# Reshaping a nanobody against a Nonomuraea DUF2283 protein

The target is a DUF2283 domain-containing protein from Nonomuraea, possibly a single domain of it.

Target sequence: MSFPRTAGCPSWCAEPHQEPGRPHFANLDLVEHLDDSDCLVEVNVQQFDGRGVVLVLFTDRDGEISRVEMSQEAAGVVGYILREFDRRGAKEFGHLLFEAAQLLEVTQ

The binder is a nanobody, numbered sequentially along its chain rather than by an antibody scheme.

Starting design: QVQLVESGGGLVQAGGSLRLSCAASGFNINRAWVAWYRQAPGKEREWVAAISNLSESLKYADSVKGRFTISRDNAKNTVYLQMNSLKPEDTAVYYCYVRSYLNYWGQGTQVTVSA

Predicted structure:
Amino acid sequence: MSFPRTAGCPSWCAEPHQEPGRPHFANLDLVEHLDDSDCLVEVNVQQFDGRGVVLVLFTDRDGEISRVEMSQEAAGVVGYILREFDRRGAKEFGHLLFEAAQLLEVTQ
Amino acid sequence: QVQLVESGGGLVQAGGSLRLSCAASGFNINRAWVAWYRQAPGKEREWVAAISNLSESLKYADSVKGRFTISRDNAKNTVYLQMNSLKPEDTAVYYCYVRSYLNYWGQGTQVTVSA
């Protein structure tokens, strides 16, 4: 099942865009929280007015959401660094951040 | 318009099984994460299970691990919660939740587990 896309909608976007003014958005994956199995960590990509960001959302046991917004460049660098760590969770998180940055990358 | 419609709830005896379904329309779940929450009378809504699209990352609350299984069928745009070995403590209204740019909630389906 697929939804109509507007002109300029990235292929990764999951938003229906039946209304103007909404950002392009997609969840890439959920990441295991190293210290709390009941905490949800998600890596998302968002683009609005041509500006892309990587959003990391932390949902705690009480349902409270904290967010970290990273530029495409920051996500790429941090992701690359974390991929080189041989630690549970960090490597997986690093791969997702790097993938998110690549999805937002624009040919120059 | 995004709509989430839960079904499959009902009355079941302890030890029994139920399968909940959440049919999504107006949104493609293959690029979002989806979850089930539940709310027992007089309690706050609590997270139960979650699944993302791009990997097989499955997460469960400790109280349901080994008994509940979340899954999805992207062709049907539907999320499932298989609930086995049900306990009276599982009695609640179960809500489908889709996380996208906005938070989308279903209207809920009642599950009642009798002793």

The site on the target spans strands bearing the greasy F25, L28, L30 and L40 and the acidic D29 and E42, together with a loop running from W12 to P23. The nanobody meets it with its three binding loops, CDR1 to CDR3, and part of its framework.

All structures and binding outcomes here come from computation, not laboratory measurement. Each variant is compared with the working design, the best one so far. Its changes are made together, so they share the verdict.

## S57H and R99L

Suppose S57H and R99L were introduced into the binder. What would happen to its binding?

Result: It is predicted to weaken, and the starting design stays. In CDR2, S57 hydrogen-bonds to the target's D29, while R99 in CDR3 forms a salt bridge with the target's E42. Leucine cannot pair with an acid, which may matter, but the variant cannot be placed reliably enough to read new contacts.

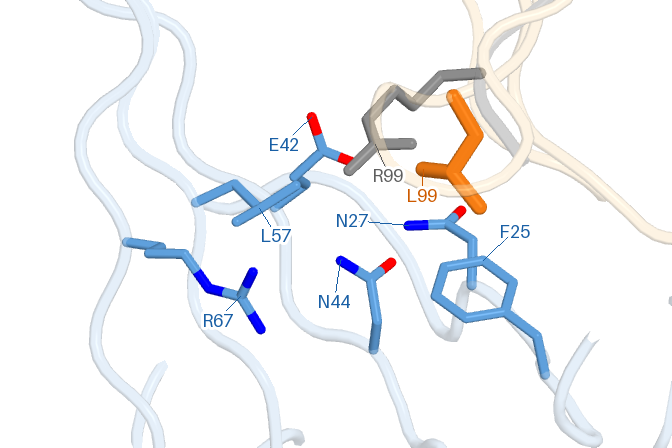
R99L near the target's F25, E42 and R67, with the old side chain gray, the new one orange and target residues blue. Each close-up shows one of several predicted models, with close polar atoms joined by dashes; the text counts only contacts that most of the models share.

## G26Y and S55R

How do G26Y and S55R alter the way the binder recognises the target?

Result: Predicted recognition improves, and this becomes the working design. In CDR1, G26 only grazed the target's F3 and P16, whereas tyrosine rests against F3. In CDR2, S55 hydrogen-bonded to the target's D29; arginine forms salt bridges with both D29 and E99, plausibly suiting this acidic patch. The binder's N53 also gains contact with the target's N27.

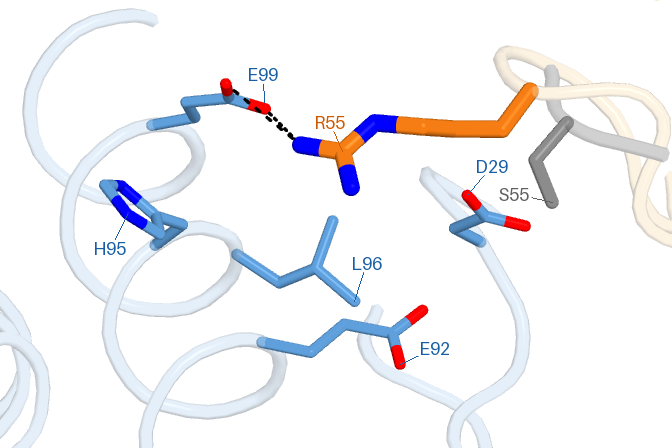
S55R with the target's D29, L96 and E99.

## S57K and K59I

Is binding to the target diminished in the S57K and K59I variant?

Result: Yes, the prediction is weaker binding. In CDR2, K57 trades serine's hydrogen bond to the target's D29 for a salt bridge with E92. I59 keeps lysine's contact with the target's L30 but touches E32 instead of L40. The new salt bridge apparently does not repay what is lost.

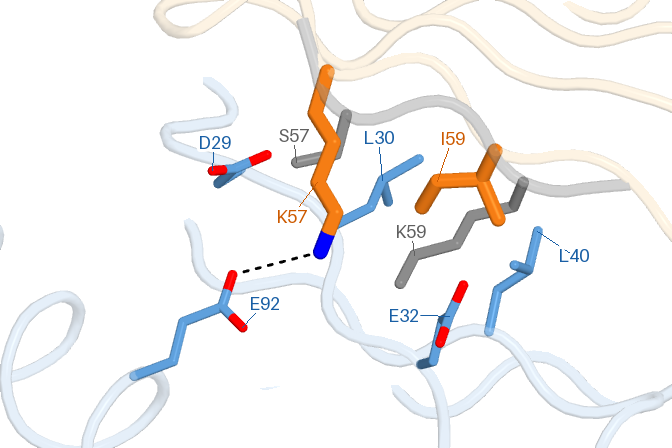
K59I and S57K among the target's D29, L30, E32, L40 and E92.

## L54I and Y104H

Is the pairing of L54I and Y104H harmful or helpful?

Result: Harmful, according to the prediction. Isoleucine at CDR2 position 54 lies against the target's L28, as leucine did. In CDR3, histidine loses Y104's hydrogen bond to the target's R22 and finds no lasting partner. That is the more visible loss, though isoleucine's different branching could also count.

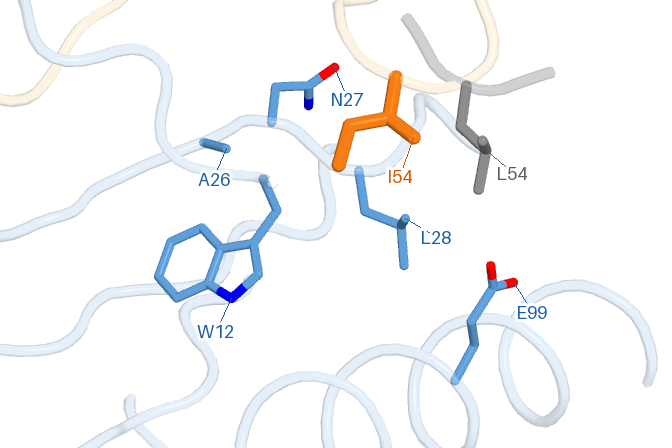
L54I beside the target's N27 and L28.

## S52I and Y101L

In the computational model, do S52I and Y101L tighten or loosen the complex?

Result: They loosen the modelled complex greatly, leaving no dependable arrangement. S52 in CDR2 sits against the target's D29 and L30, hydrogen-bonding to D29, and Y101 in CDR3 covers the target's R22, P23 and F25. Isoleucine may crowd the strand, and leucine lacks tyrosine's broad ring.

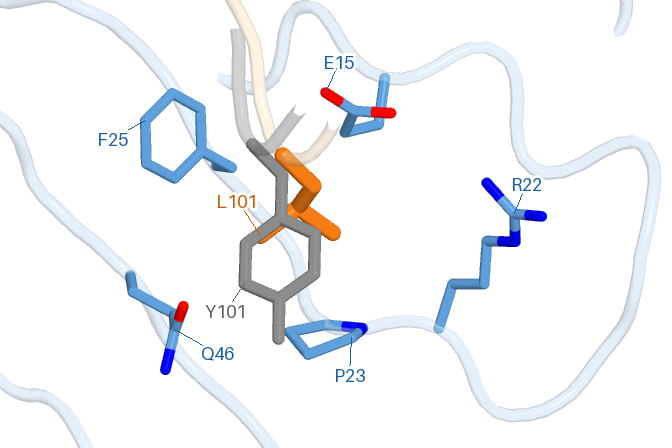
Y101L near the target's R22, P23 and F25.

## R31F and R99E

True or false: relative to the working design, R31F and R99E would favor binding.

Result: False; they are predicted to disfavor it strongly, and the binder's position becomes uncertain. R31 in CDR1 touches the target's A14 and lies near the like-charged R5, a repulsion phenylalanine would remove. R99E, however, puts an acid where arginine paired with the target's E42, probably turning attraction into repulsion.

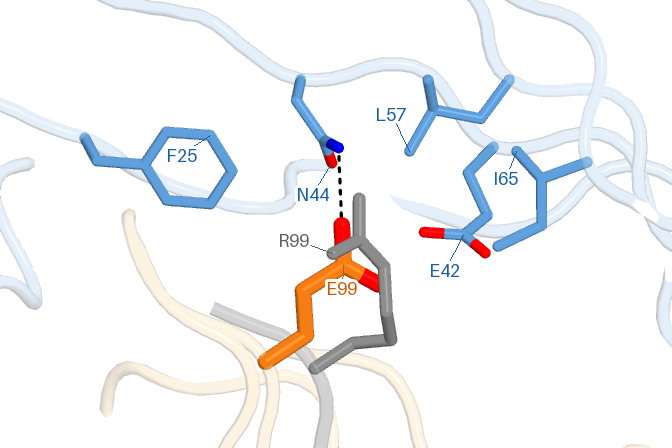
R99E near the target's F25, E42 and N44.

## K59D and Y104D

Suppose the binder carried K59D and Y104D. What would happen to its binding?

Result: It is expected to weaken sharply, with no trustworthy model of the complex. K59 lay along the target's L30 and L40, and Y104 hydrogen-bonded to the target's R22. Short, charged aspartates are poor stand-ins for such long side chains, especially on an already acidic surface.

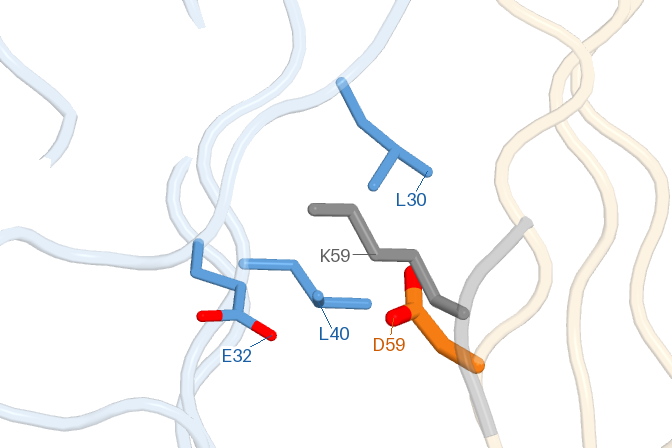
K59D with the target's L30, E32 and L40.

## S100L and Y104L

How do S100L and Y104L affect recognition of the target?

Result: Predicted recognition worsens. Both changes remove a CDR3 hydroxyl. L100 touches the target's A14 and P16 but gives up serine's hydrogen bond to E15, and L104 loses the bond to the target's R22 without a steady replacement. Greasy contact seems a poor exchange for these polar links.

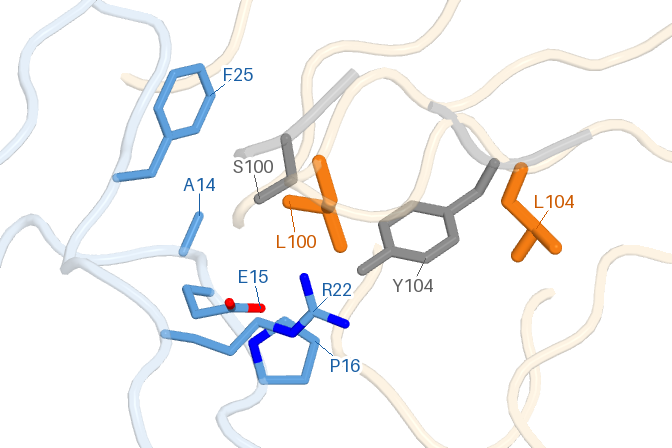
S100L and Y104L near the target's A14, E15, P16 and R22.

## S57E and R99Y

Is binding diminished in the S57E and R99Y variant?

Result: Yes, computed binding is diminished. E57 replaces a hydrogen bond to the target's D29 with a like charge beside it. Y99 leans on the target's N27, L30 and E42 but cannot form arginine's salt bridge. The binder shifts, and its W33 leaves the target's L40 and E42 for L28 and D29.

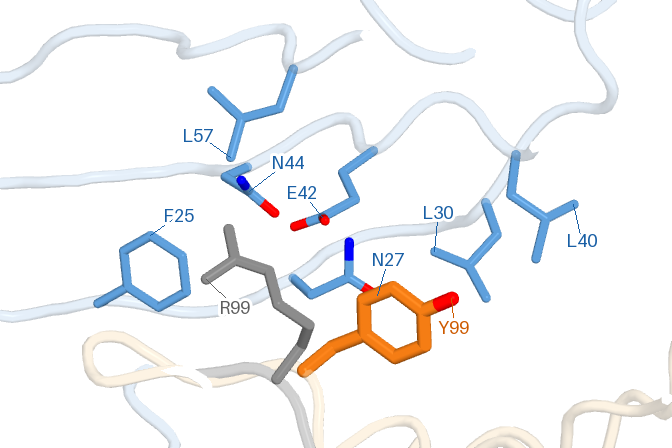
R99Y among the target's N27, L30 and E42.

## S52K and L102R

Are S52K and L102R harmful or helpful?

Result: Very harmful in the prediction, which settles on no reliable complex. Lysine might seem a match for the target's D29, but it is much longer than the closely seated S52. In CDR3, L102 touched the target's R22, so arginine there could meet a like charge.

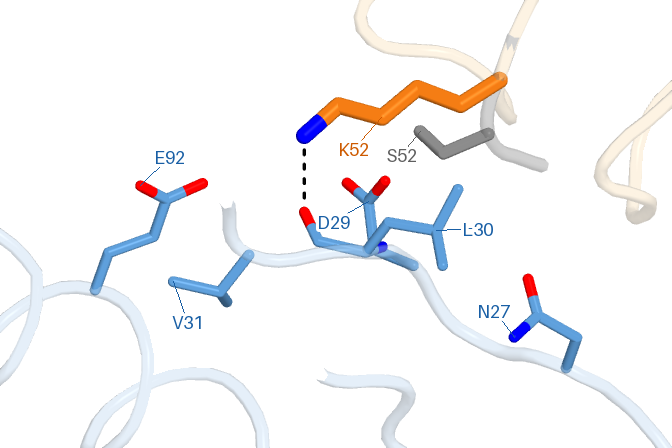
S52K near the target's N27, D29 and L30.

## R55Y and Y104L

Do R55Y and Y104L tighten or loosen the modelled complex?

Result: They loosen it in the model. Y55 loses arginine's salt bridges to the target's D29 and E99, L104 loses the hydrogen bond to the target's R22, and neither holds a steady contact. The binder's N53 also lets go of the target's N27. Lost polar links in both loops plausibly explain the decline.

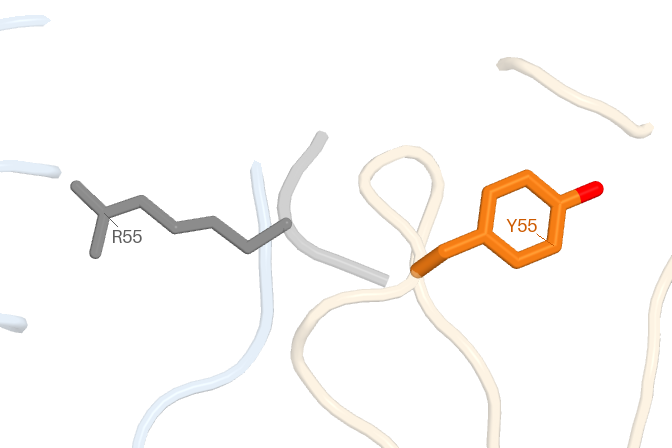
R55Y, with the earlier binder laid onto the variant's pose and no target residue near enough to draw.

## R31W and S52R

True or false: R31W and S52R would favor binding over the working design.

Result: False; predicted binding falls steeply, and the variant has no credible placement. Tryptophan puts a bulky ring where R31 touched the target's A14, and arginine replaces the small serine bonded to the target's D29. Crowding is plausible at either position.

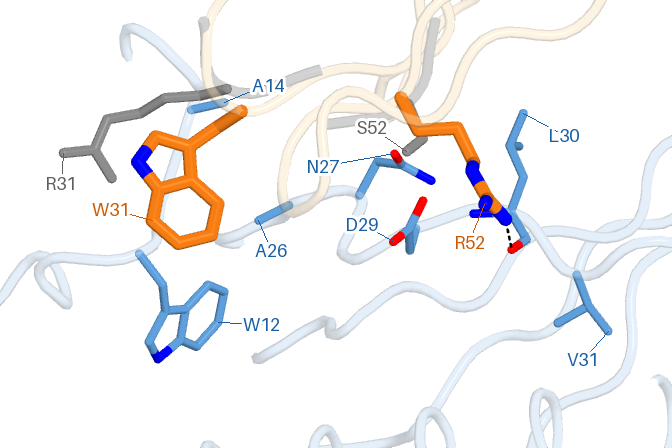
R31W and S52R with the target's W12, A14, D29 and L30.

## Y26F and S52E

Suppose Y26F and S52E were introduced. What would happen to binding?

Result: It is predicted to weaken greatly, and the new contacts cannot be trusted. Phenylalanine retains the ring with which Y26 met the target's F3, making it the milder change. Glutamate brings both bulk and negative charge toward the target's D29. Greasy, basic and acidic replacements larger than S52 have all accompanied large losses, suggesting limited room.

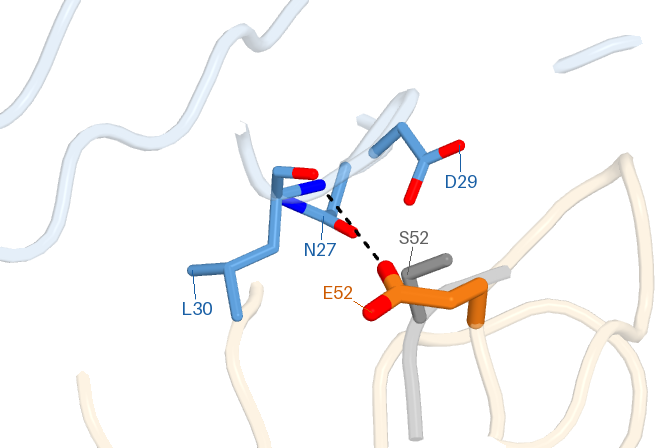
S52E beside the target's N27, D29 and L30.

## S100G and Y101N

How do S100G and Y101N alter recognition?

Result: Recognition worsens in the model. Glycine loses S100's hydrogen bond to the target's E15. N101 keeps tyrosine's contact with the target's P23 and F25, drops R22, and hydrogen-bonds to E15, Q46 and the P23 backbone. These contacts do not readily explain the decline; a floppier CDR3 or the missing ring might.

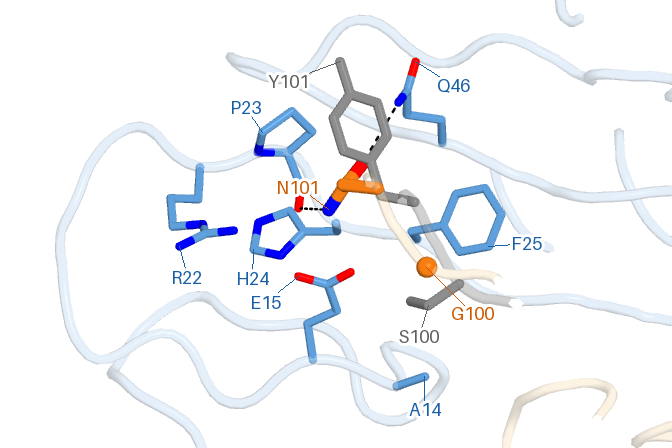
Y101N and S100G among the target's E15, P23, F25 and Q46.

## Y26W and R55Y

Is binding diminished in the Y26W and R55Y variant?

Result: Yes, it is predicted to be weaker. W26 keeps contact with the target's F3 and adds Q18. Y55 touches the target's D29 and L96 and hydrogen-bonds to E99, but arginine's salt bridges are gone, and the binder's W33 loses the target's E42. Both R55Y variants fall short, hinting that positive charge helps here.

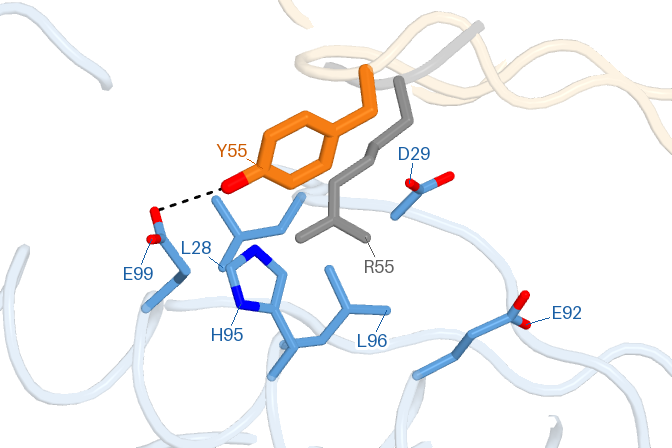
R55Y with the target's D29, L96 and E99.

## L54I and R99S

Are L54I and R99S harmful or helpful?

Result: Harmful, the model suggests. I54 again preserves contact with the target's L28. S99 merely brushes the target's F25 and E42, and although the binder's S100 picks up a hydrogen bond to E42, the salt bridge is lost. Every variant lacking R99 has fared worse, consistent with that charge pair mattering.

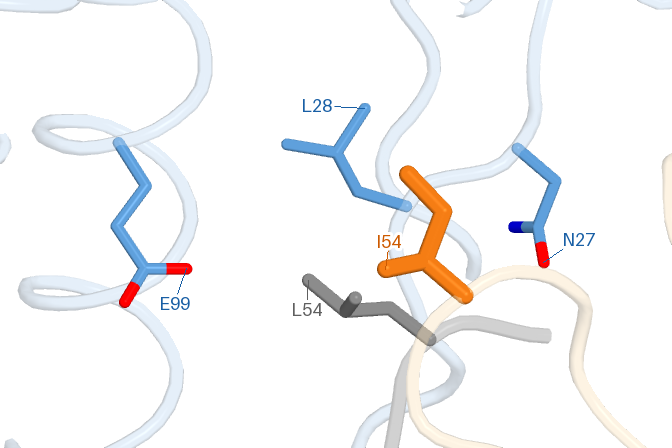
L54I near the target's N27, L28 and E99.

## S52G and S57T

In the model, do S52G and S57T tighten or loosen the complex?

Result: They tighten the predicted complex, and the working design takes both. G52 gives up serine's hydrogen bond to the target's D29 and makes only slight contact. T57 keeps its own bond to D29, adds another through its backbone, and lies against the target's L30 and E32. The backbone of the binder's R55 also bonds to D29. Removing a side chain may let CDR2 settle closer, while threonine adds a methyl group without sacrificing the hydroxyl.

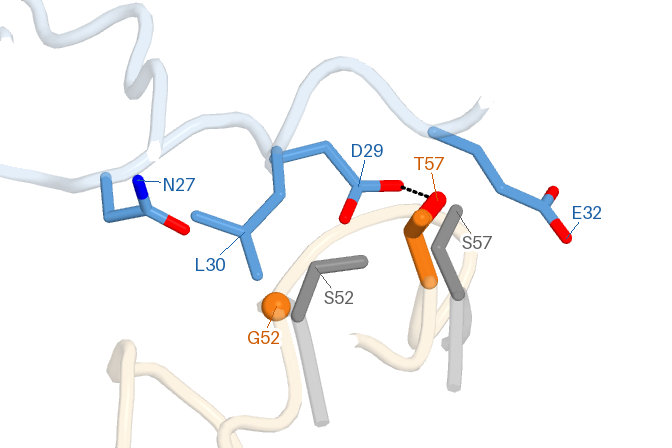
S57T and S52G along the target's N27, D29, L30 and E32.

## R31N and W33L

True or false: relative to the working design, R31N and W33L would favor binding.

Result: True, as predicted, and both CDR1 changes are kept. R31 touched the target's A14 and bonded to the backbone of S11 and C13, but sat near the like-charged R5. Neutral N31 instead rests on the target's W12, bonds to its backbone, and pairs backbone to backbone with N27. L33 retains tryptophan's contacts with the target's N27, L30 and E42, losing L40. The binder's framework W47 gains bonds to the target's D38 and R61 backbones. Less repulsion and less bulk may allow a closer fit.

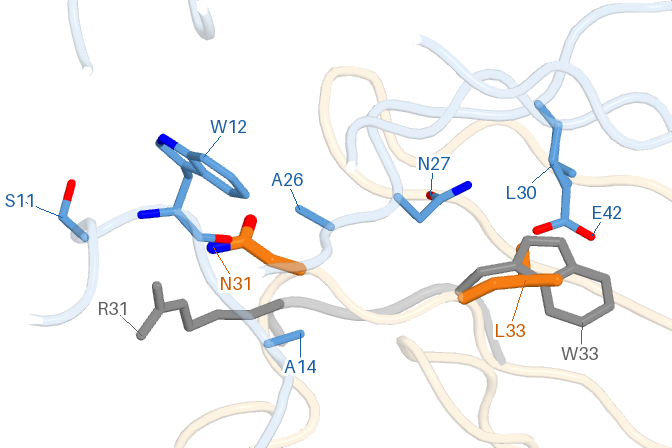
R31N and W33L with the target's W12, N27, L30 and E42.

## The resulting design

The best design carries G26Y, R31N, W33L, S52G, S55R and S57T. It is predicted to bind far better than the start, with a confidently modelled interface.

Final sequence: QVQLVESGGGLVQAGGSLRLSCAASYFNINNALVAWYRQAPGKEREWVAAIGNLRETLKYADSVKGRFTISRDNAKNTVYLQMNSLKPEDTAVYYCYVRSYLNYWGQGTQVTVSA

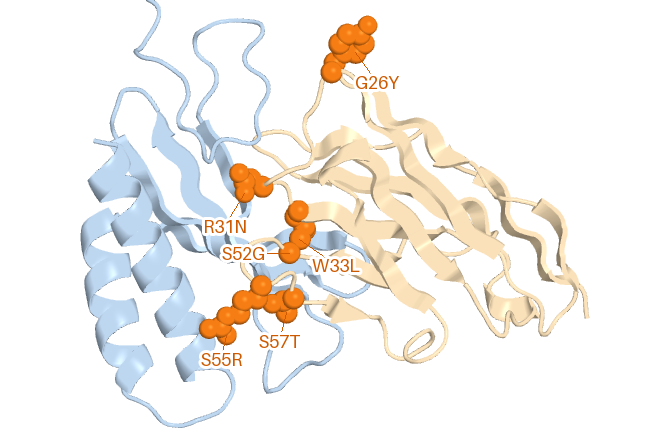
The final complex, with the target pale blue, the binder pale orange and side chains differing from the start as orange spheres.

## What this target wants from a binder

The predictions favor a close, hydrogen-bonded fit along the target's strand from N27 to L30. The binder's N31, N53, L54, R55 and T57 all bond to it through their backbones. That fit seems to suit glycine at binder position 52, a small hydroxyl side chain at 57, a compact neutral one at 31 and a moderate hydrophobic one at 33. Arginine is favored at 55, although its earlier salt bridges are not evident in the final model.

In CDR3, the predictions favor arginine at 99 for the target's E42, serine at 100 for E15, and tyrosine at 101 to cover P23 and F25. They also favor tyrosine at 104, whose hydrogen bond ends up on the target's E15. Elsewhere, the binder's W47 and K59 cover the target's L40, and W47 also grips the loops at D38 and R61.

The predictions argue against side chains larger than serine at binder position 52, aromatic rings at 31, acids facing the target's D29 or E42, and trading polar anchors for greasy contact. Because every change was tested with a partner, each of these preferences remains an inference.